Designing a nanobody against Trichuris major sperm protein

Target, major sperm protein from Trichuris: MAKQMPADIKTEPLDKLYFNAPFKEKKNYKIAVTNTGAKPLAWCVKSTNVSRISFDPSAGVLDANETFMFTAVTEVFEPTPENLKQDQITIEWILAPDGEGRKFNREWMQRDVIVRRKHITVFYNP

Starting nanobody: QVQLVESGGGLVQAEGSLRLSCLVSGDTSNVQSMGWYRQAPGKQREFVARINFRDKTNYADSVRGRFTISKDNSKKTLYLQMGSLQPEDTAVYYCRLRRVDIYWGQGTQVTVSS

Here is the predicted structure of the unmutated complex.
Amino acid sequence: MAKQMPADIKTEPLDKLYFNAPFKEKKNYKIAVTNTGAKPLAWCVKSTNVSRISFDPSAGVLDANETFMFTAVTEVFEPTPENLKQDQITIEWILAPDGEGRKFNREWMQRDVIVRRKHITVFYNP
Amino acid sequence: QVQLVESGGGLVQAEGSLRLSCLVSGDTSNVQSMGWYRQAPGKQREFVARINFRDKTNYADSVRGRFTISKDNSKKTLYLQMGSLQPEDTAVYYCRLRRVDIYWGQGTQVTVSS
């Protein structure tokens, strides 16, 4: 078969991230991503709550065994019972294409390639 | 903007030692890793060693046990201690720094004679 499976990643935190009150100022949370494999990976990150949670940077390339730390940034919001329900952060990755440089290109994710996903659940502590 | 300046290269006999330095200037916020790559004539630039923001090191198999990467944050300097040098280690050695973007130095020549 022509498609090759990307190696696994590891994240810190593993699967849960807690956003603590007060929610009256922007807050930064660090997430580390490690490529456990021998081939470069191209990764990107998104959330279920795009107005509240953004990322800096939101994509990149990880060389073999490289760890990269990015920031999840929470916006100011008015908490209510309805808007404190869980959110999800999803990291997606593929094998980085050979010979196309080391700068992430969003078009790579749209090709006929195997995309792997890992989820981190976001909890809000009022 | 980041500038990287390598020094410490030169001519050395086989089995000899050299210490390379890379002075970092400019905006060093959010540095993810620093490392050394090398390029011999007619070959592609290849990874040599990396030290990341948690001080974890990685080495190419060809240099493991002979080279040691280290840094001195107070002097904004990255080092490569090279021991047991062989003619095959002859190359231009480049310092690399990664933030969101990747920055390269201009290189320093290392020549190992038999």

The site spans target strand residues E12, K30, A32, V61 and N65 to M69, and loop residues P57, D63, A64, R102 and K103. Numbering is sequential along each chain, with no antibody scheme. All structures and binding outcomes here are computed, not measured.

Each design edits the template, the best nanobody so far, beginning with the starting sequence. Residues belong to the nanobody unless marked as the target's.

1. What happens with R to I at position 96, in CDR3? Result: the edit is predicted to impair binding greatly. R96 forms a salt bridge with target D63, whereas the I96 design has no reliable placement. Isoleucine is short and uncharged, so it probably leaves that carboxylate without a partner.

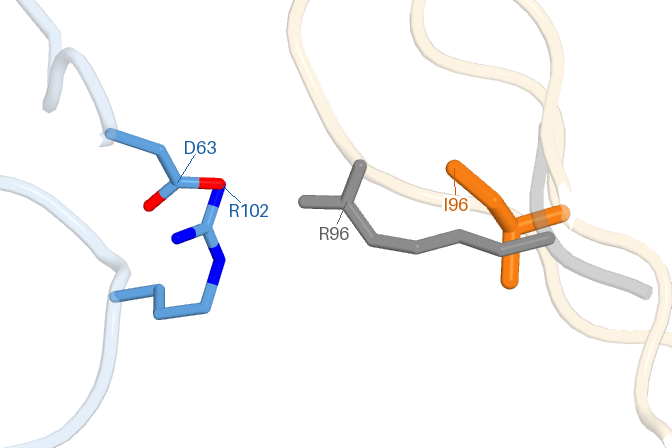
R to I at position 96 near target D63 and R102, with the old side chain gray, the new one orange and target residues blue. These views use one predicted model apiece and draw its polar contacts as dashes; the discussion ignores those that don't recur across predictions.

2. What about three CDR2 edits: R to N at position 50, F to W at 53 and R to M at 54? Result: the design is far less likely to bind, by the model. In the template, R50 hydrogen-bonds to the backbone of target A64, F53 rests against target T67 and M69, and R54 pairs with target E12. No dependable complex emerges after the edits, and their effects cannot be separated.

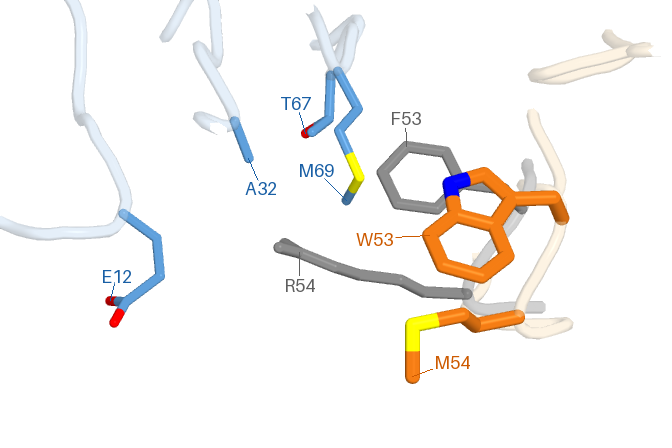
F to W at position 53 and R to M at 54, with target E12, A32, T67 and M69.

3. How does the nanobody fare with R to F at position 54, N to K at 58 and R to G at 98? Result: predicted binding is severely impaired. N58 only grazes target N65, but R98 in CDR3 bonds to the backbone of target V61, pairs with target E66 and lies against target F68. Losing this side chain along with the R54 salt bridge may explain why the model cannot place the design.

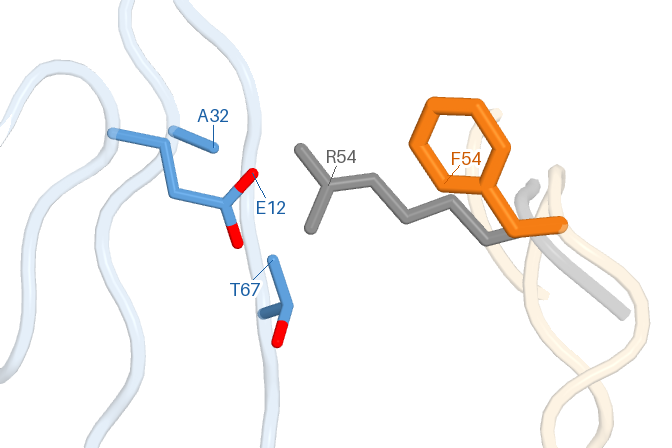
R to F at position 54, overlaid on the template's pose, with target E12, A32 and T67.

4. What follows from Q to V at position 32, in CDR1, and N to Q at 52, in CDR2? Result: the pair is predicted to impair binding. V32 keeps the contact with target F68 but loses the hydrogen bond to the backbone of target M69. Q52 reaches further than asparagine, bonding to the backbone of target N65 and T67. The loss at 32 may outweigh the gains, though neither edit is tested alone.

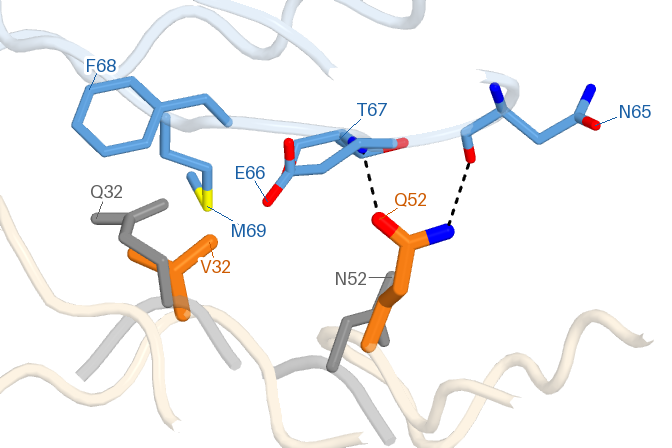
Q to V at position 32 and N to Q at 52, along target N65 to M69.

5. What does N to Q at position 58, in CDR2, do? Result: it is predicted to improve binding. The extra methylene apparently lets the amide reach the backbone of target N65, turning a faint contact into a hydrogen bond. Elsewhere, Y37 gains a hydrogen bond to target D63, and R96 a salt bridge with target E66. This design becomes the template.

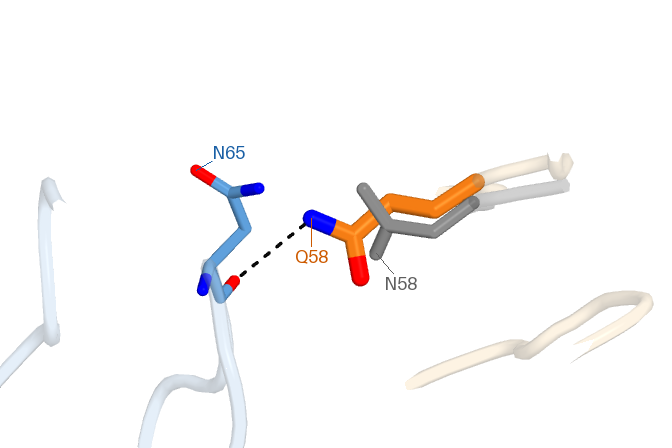
N to Q at position 58, beside target N65.

6. What about R to M at position 96? Result: by the model, binding is much less likely. R96 pairs with target D63 and E66, while M96 holds no lasting contact. R50 picks up target D63, but R98 now sits near the like-charged target R102. Together with design 1, this suggests that a hydrophobic chain cannot replace the charged group at 96.

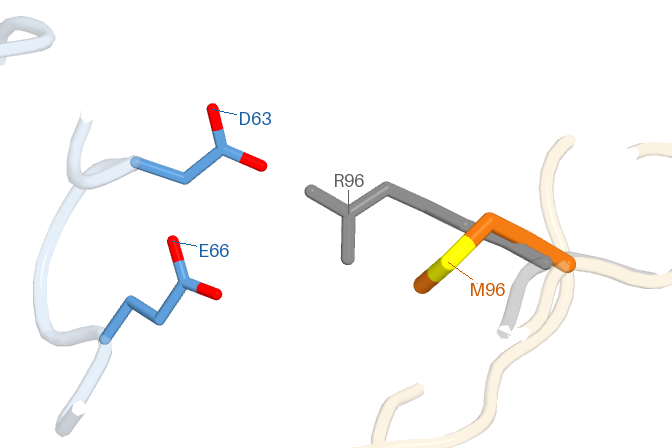
R to M at position 96, with target D63 and E66.

7. What comes of R to Y at position 50 with R to S at 98? Result: the edits are predicted to impair binding sharply. Both arginines meet target E66 in the template, R50 by packing and R98 through a salt bridge. The new design has no convincing pose, plausibly because neutral hydroxyls complement this acidic patch poorly.

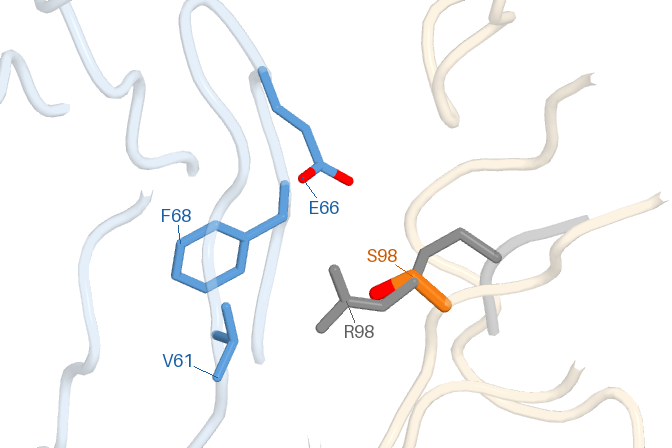
R to S at position 98, with target V61, E66 and F68.

8. And R to Q at both positions 50 and 96? Result: the model finds the design far less likely to bind. R50 lies against target E66 and R96 pairs with target D63 and E66, but with glutamines the placement is uncertain. Glutamine can hydrogen-bond yet lacks the charge these acids seem to favor.

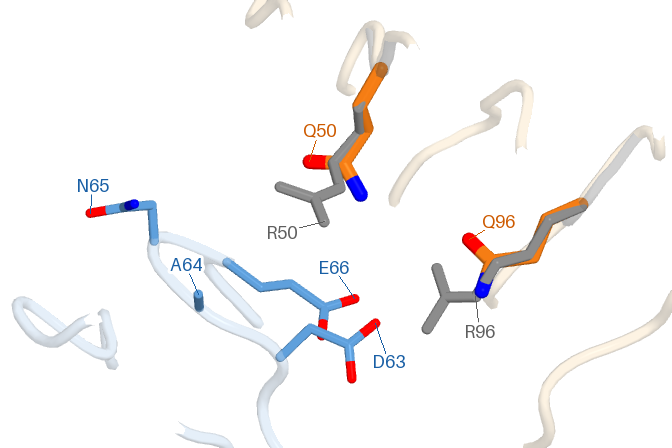
R to Q at positions 50 and 96, overlaid on the template's pose, with target D63 to E66.

9. What is the effect of S to N at position 33, N to D at 52 and D to E at 101? Result: predicted binding improves. In CDR1, N33 hydrogen-bonds to target E66, which serine hardly reaches. Position 52 has no stable contact before or after, and 101 trades a salt bridge with target K103 for a light touch. The new hydrogen bond is a plausible but unisolated cause, and all three edits enter the template.

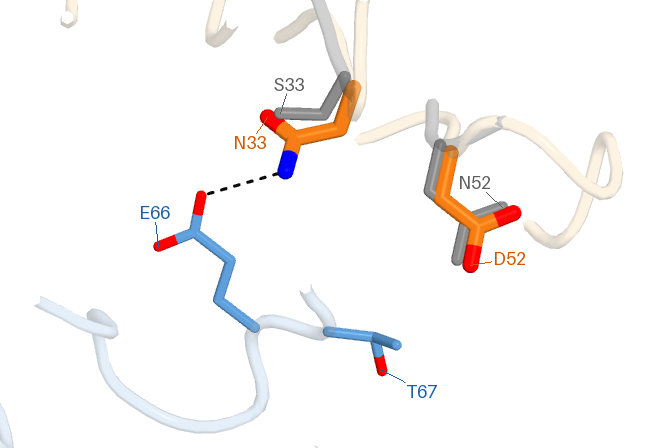
S to N at position 33 and N to D at 52, with target E66 and T67.

10. What happens with R to L at position 54, V to T at 100 and E to D at 101? Result: the design is less likely to bind, by the model. L54 gives up the salt bridge with target E12, while T100 still sits against target P57 and D101 still only skims target K103. The lost charge pair is the likeliest explanation.

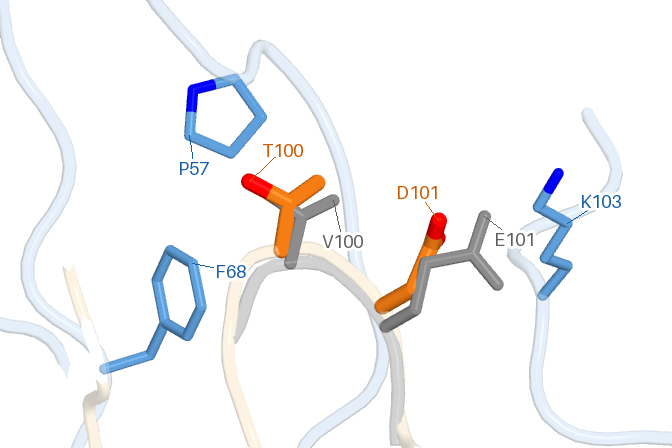
V to T at position 100 and E to D at 101, with target P57, F68 and K103.

11. How about D to Q at position 52 and I to Y at 102? Result: the pair is predicted to improve binding. Unlike D52, Q52 bonds to the backbone of target N65 and T67 and lies along target E66 and T67. In CDR3, Y102 retains isoleucine's contact with target R102 and adds packing and a hydrogen bond to target E66. F53 also gains contact with target A32. Either edit could contribute, and both join the template.

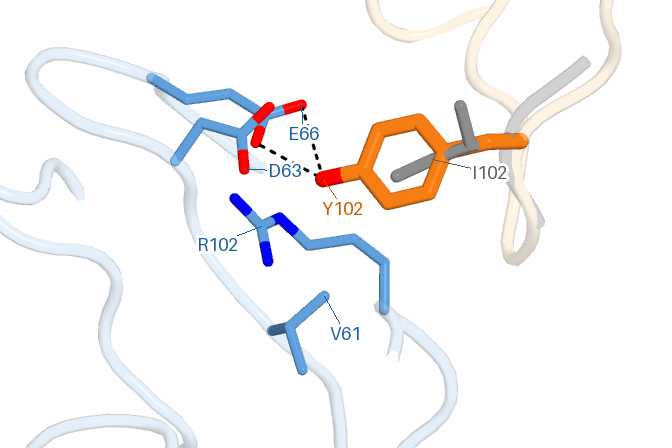
I to Y at position 102, with target V61, D63, E66 and R102.

12. What do Q to M at position 58, R to P at 96 and Y to A at 102 bring? Result: they are predicted to impair binding heavily. M58 loses the backbone bond to target N65, P96 the salt bridge with target D63, and A102 the contacts with target E66 and R102. A new salt bridge between E101 and target K103 does not appear to compensate.

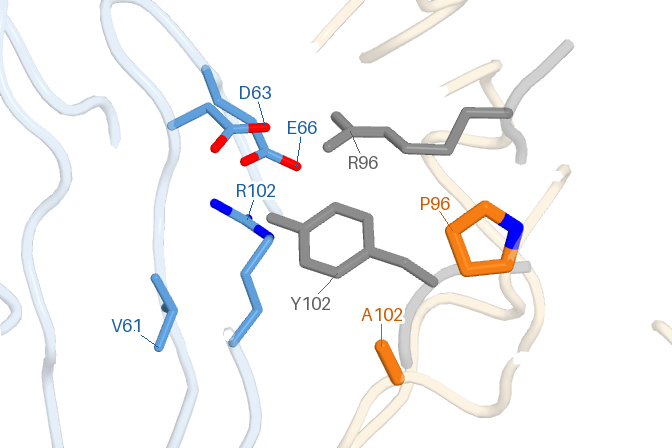
Y to A at position 102 and R to P at 96, with target V61, D63, E66 and R102.

13. What about Q to K at position 52, R to K at 54 and Y to L at 102? Result: modelled binding is far less likely. K52 loses glutamine's backbone bonds, and K54, though still positive, no longer pairs with target E12. L102 loses target E66 and merely brushes target R102. Reach and hydrogen-bond geometry seem to matter alongside charge.

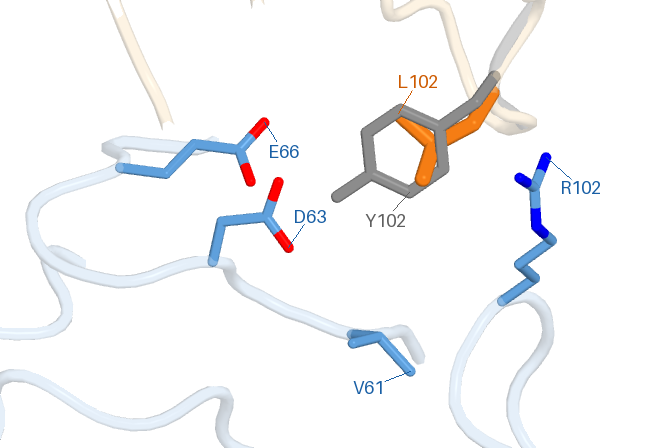
Y to L at position 102, with target V61, D63, E66 and R102.

14. What follows from R to L at position 50 and R to K at both 96 and 98? Result: predicted binding is greatly impaired. K98 preserves arginine's contacts, but L50 loses the backbone bond to target A64, and K96 no longer forms a salt bridge with target D63. That points toward 50 and 96, where arginine's longer reach and broad guanidinium group may count.

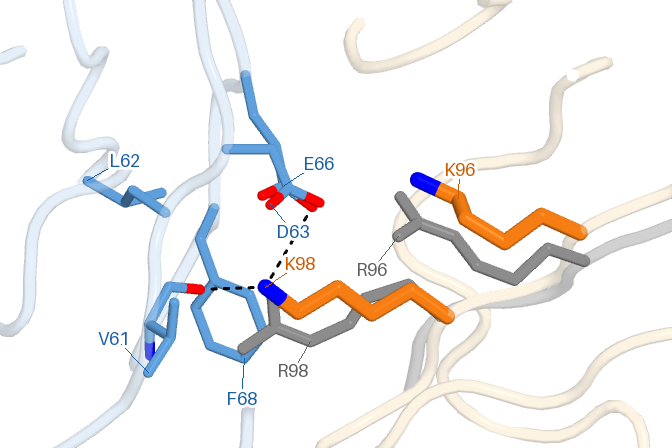
R to K at positions 96 and 98, with target V61, L62, D63, E66 and F68.

15. What does Q to I at position 52 do alone? Result: the design is much less likely to bind, by the model. Isoleucine cannot reproduce the bonds to the backbone of target N65 and T67, and neighboring F53, R54 and Q58 each lose a contact. Since earlier templates manage without those bonds, the branched side chain may also unsettle CDR2.

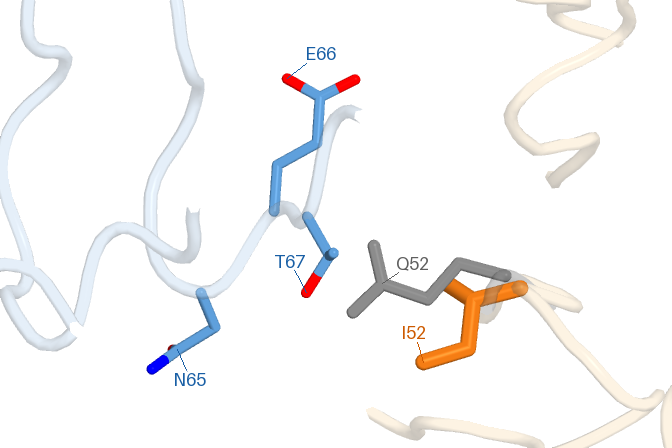
Q to I at position 52, with target N65, E66 and T67.

16. How do R to K at position 50 and R to L at both 98 and 99 fare? Result: they are predicted to impair binding severely. K50 pairs with target E66 but loses the bond to target A64. L98 keeps only the packing against target F68, which position 99 grazes before and after. The pose shifts and Q58 leaves target N65, perhaps because the polar anchors have changed.

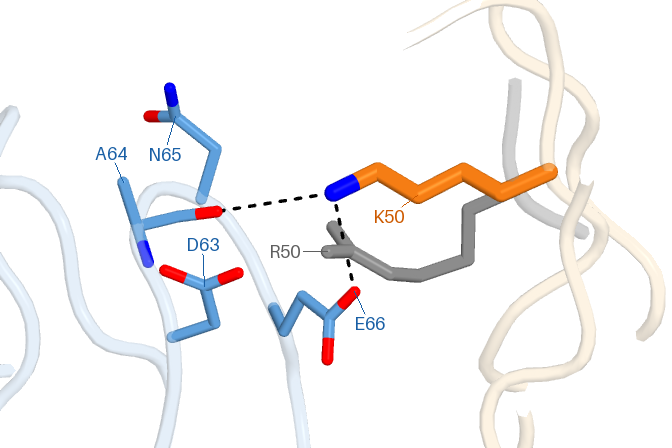
R to K at position 50, with target D63 to E66.

17. What comes of Q to E at position 32 and Y to L at 102? Result: the model makes binding far less likely. Q32 bonds to the backbone of target M69 and Y102 to target E66, whereas the edited design cannot be placed reliably. Neither new side chain normally donates a hydrogen bond, which may explain the decline.

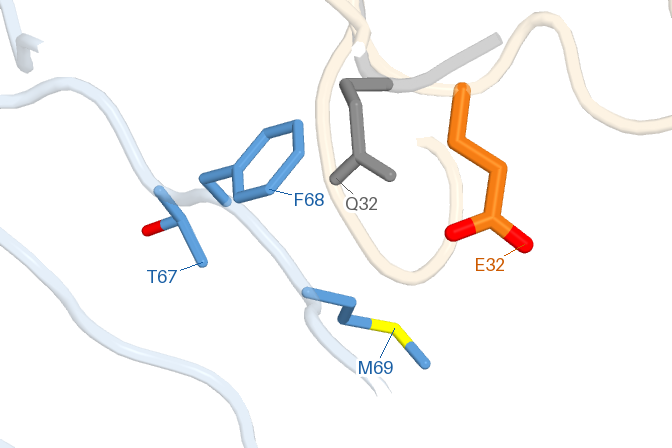
Q to E at position 32, with target T67, F68 and M69.

18. What happens with R to F at position 99, in CDR3? Result: the edit is predicted to impair binding. Both side chains scarcely meet target F68, and N33 even gains a bond to the backbone of target T67. The contacts do not explain this outcome.

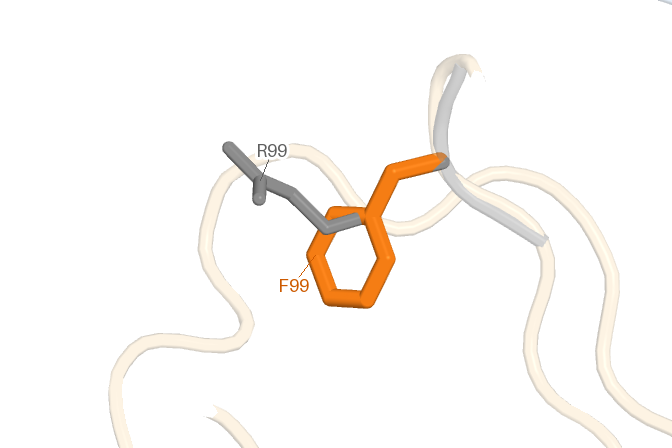
R to F at position 99, with no target residue near enough to draw.

The best overall is design 11, which the model finds far more likely to bind than the start, with a confidently predicted interface. It carries S to N at position 33, N to Q at 52 and 58, D to E at 101 and I to Y at 102.

Final nanobody: QVQLVESGGGLVQAEGSLRLSCLVSGDTSNVQNMGWYRQAPGKQREFVARIQFRDKTQYADSVRGRFTISKDNSKKTLYLQMGSLQPEDTAVYYCRLRRVEYYWGQGTQVTVSS

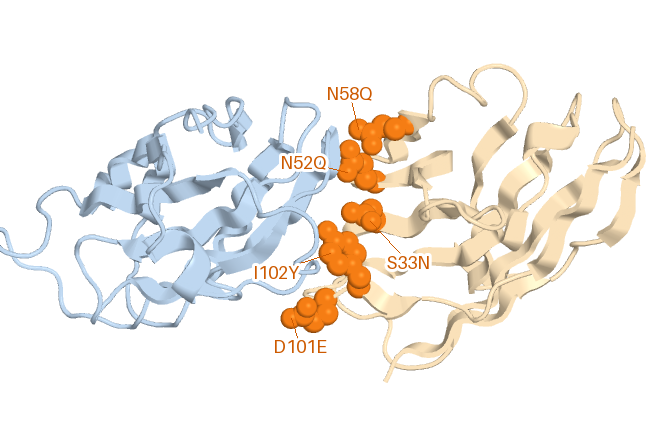
The final complex, with the target pale blue, the nanobody pale orange and side chains that differ from the start as orange spheres.

The predictions favor arginines facing the target's acids: R96 at target D63, R98 and R50 around target E66, and R54 at target E12. The evidence is firmest for R96, since the others change only in combination. They also favor glutamines at 32, 52 and 58 that bond to the target backbone between N65 and M69, with single edits supporting 52 and 58. N33 and Y102 add hydrogen bonds to target E66, while F53 and V100 supply packing. By the model, the edits to avoid are hydrophobic replacements for these polar contacts, phenylalanine at 99, and swaps that assume lysine can stand in for arginine.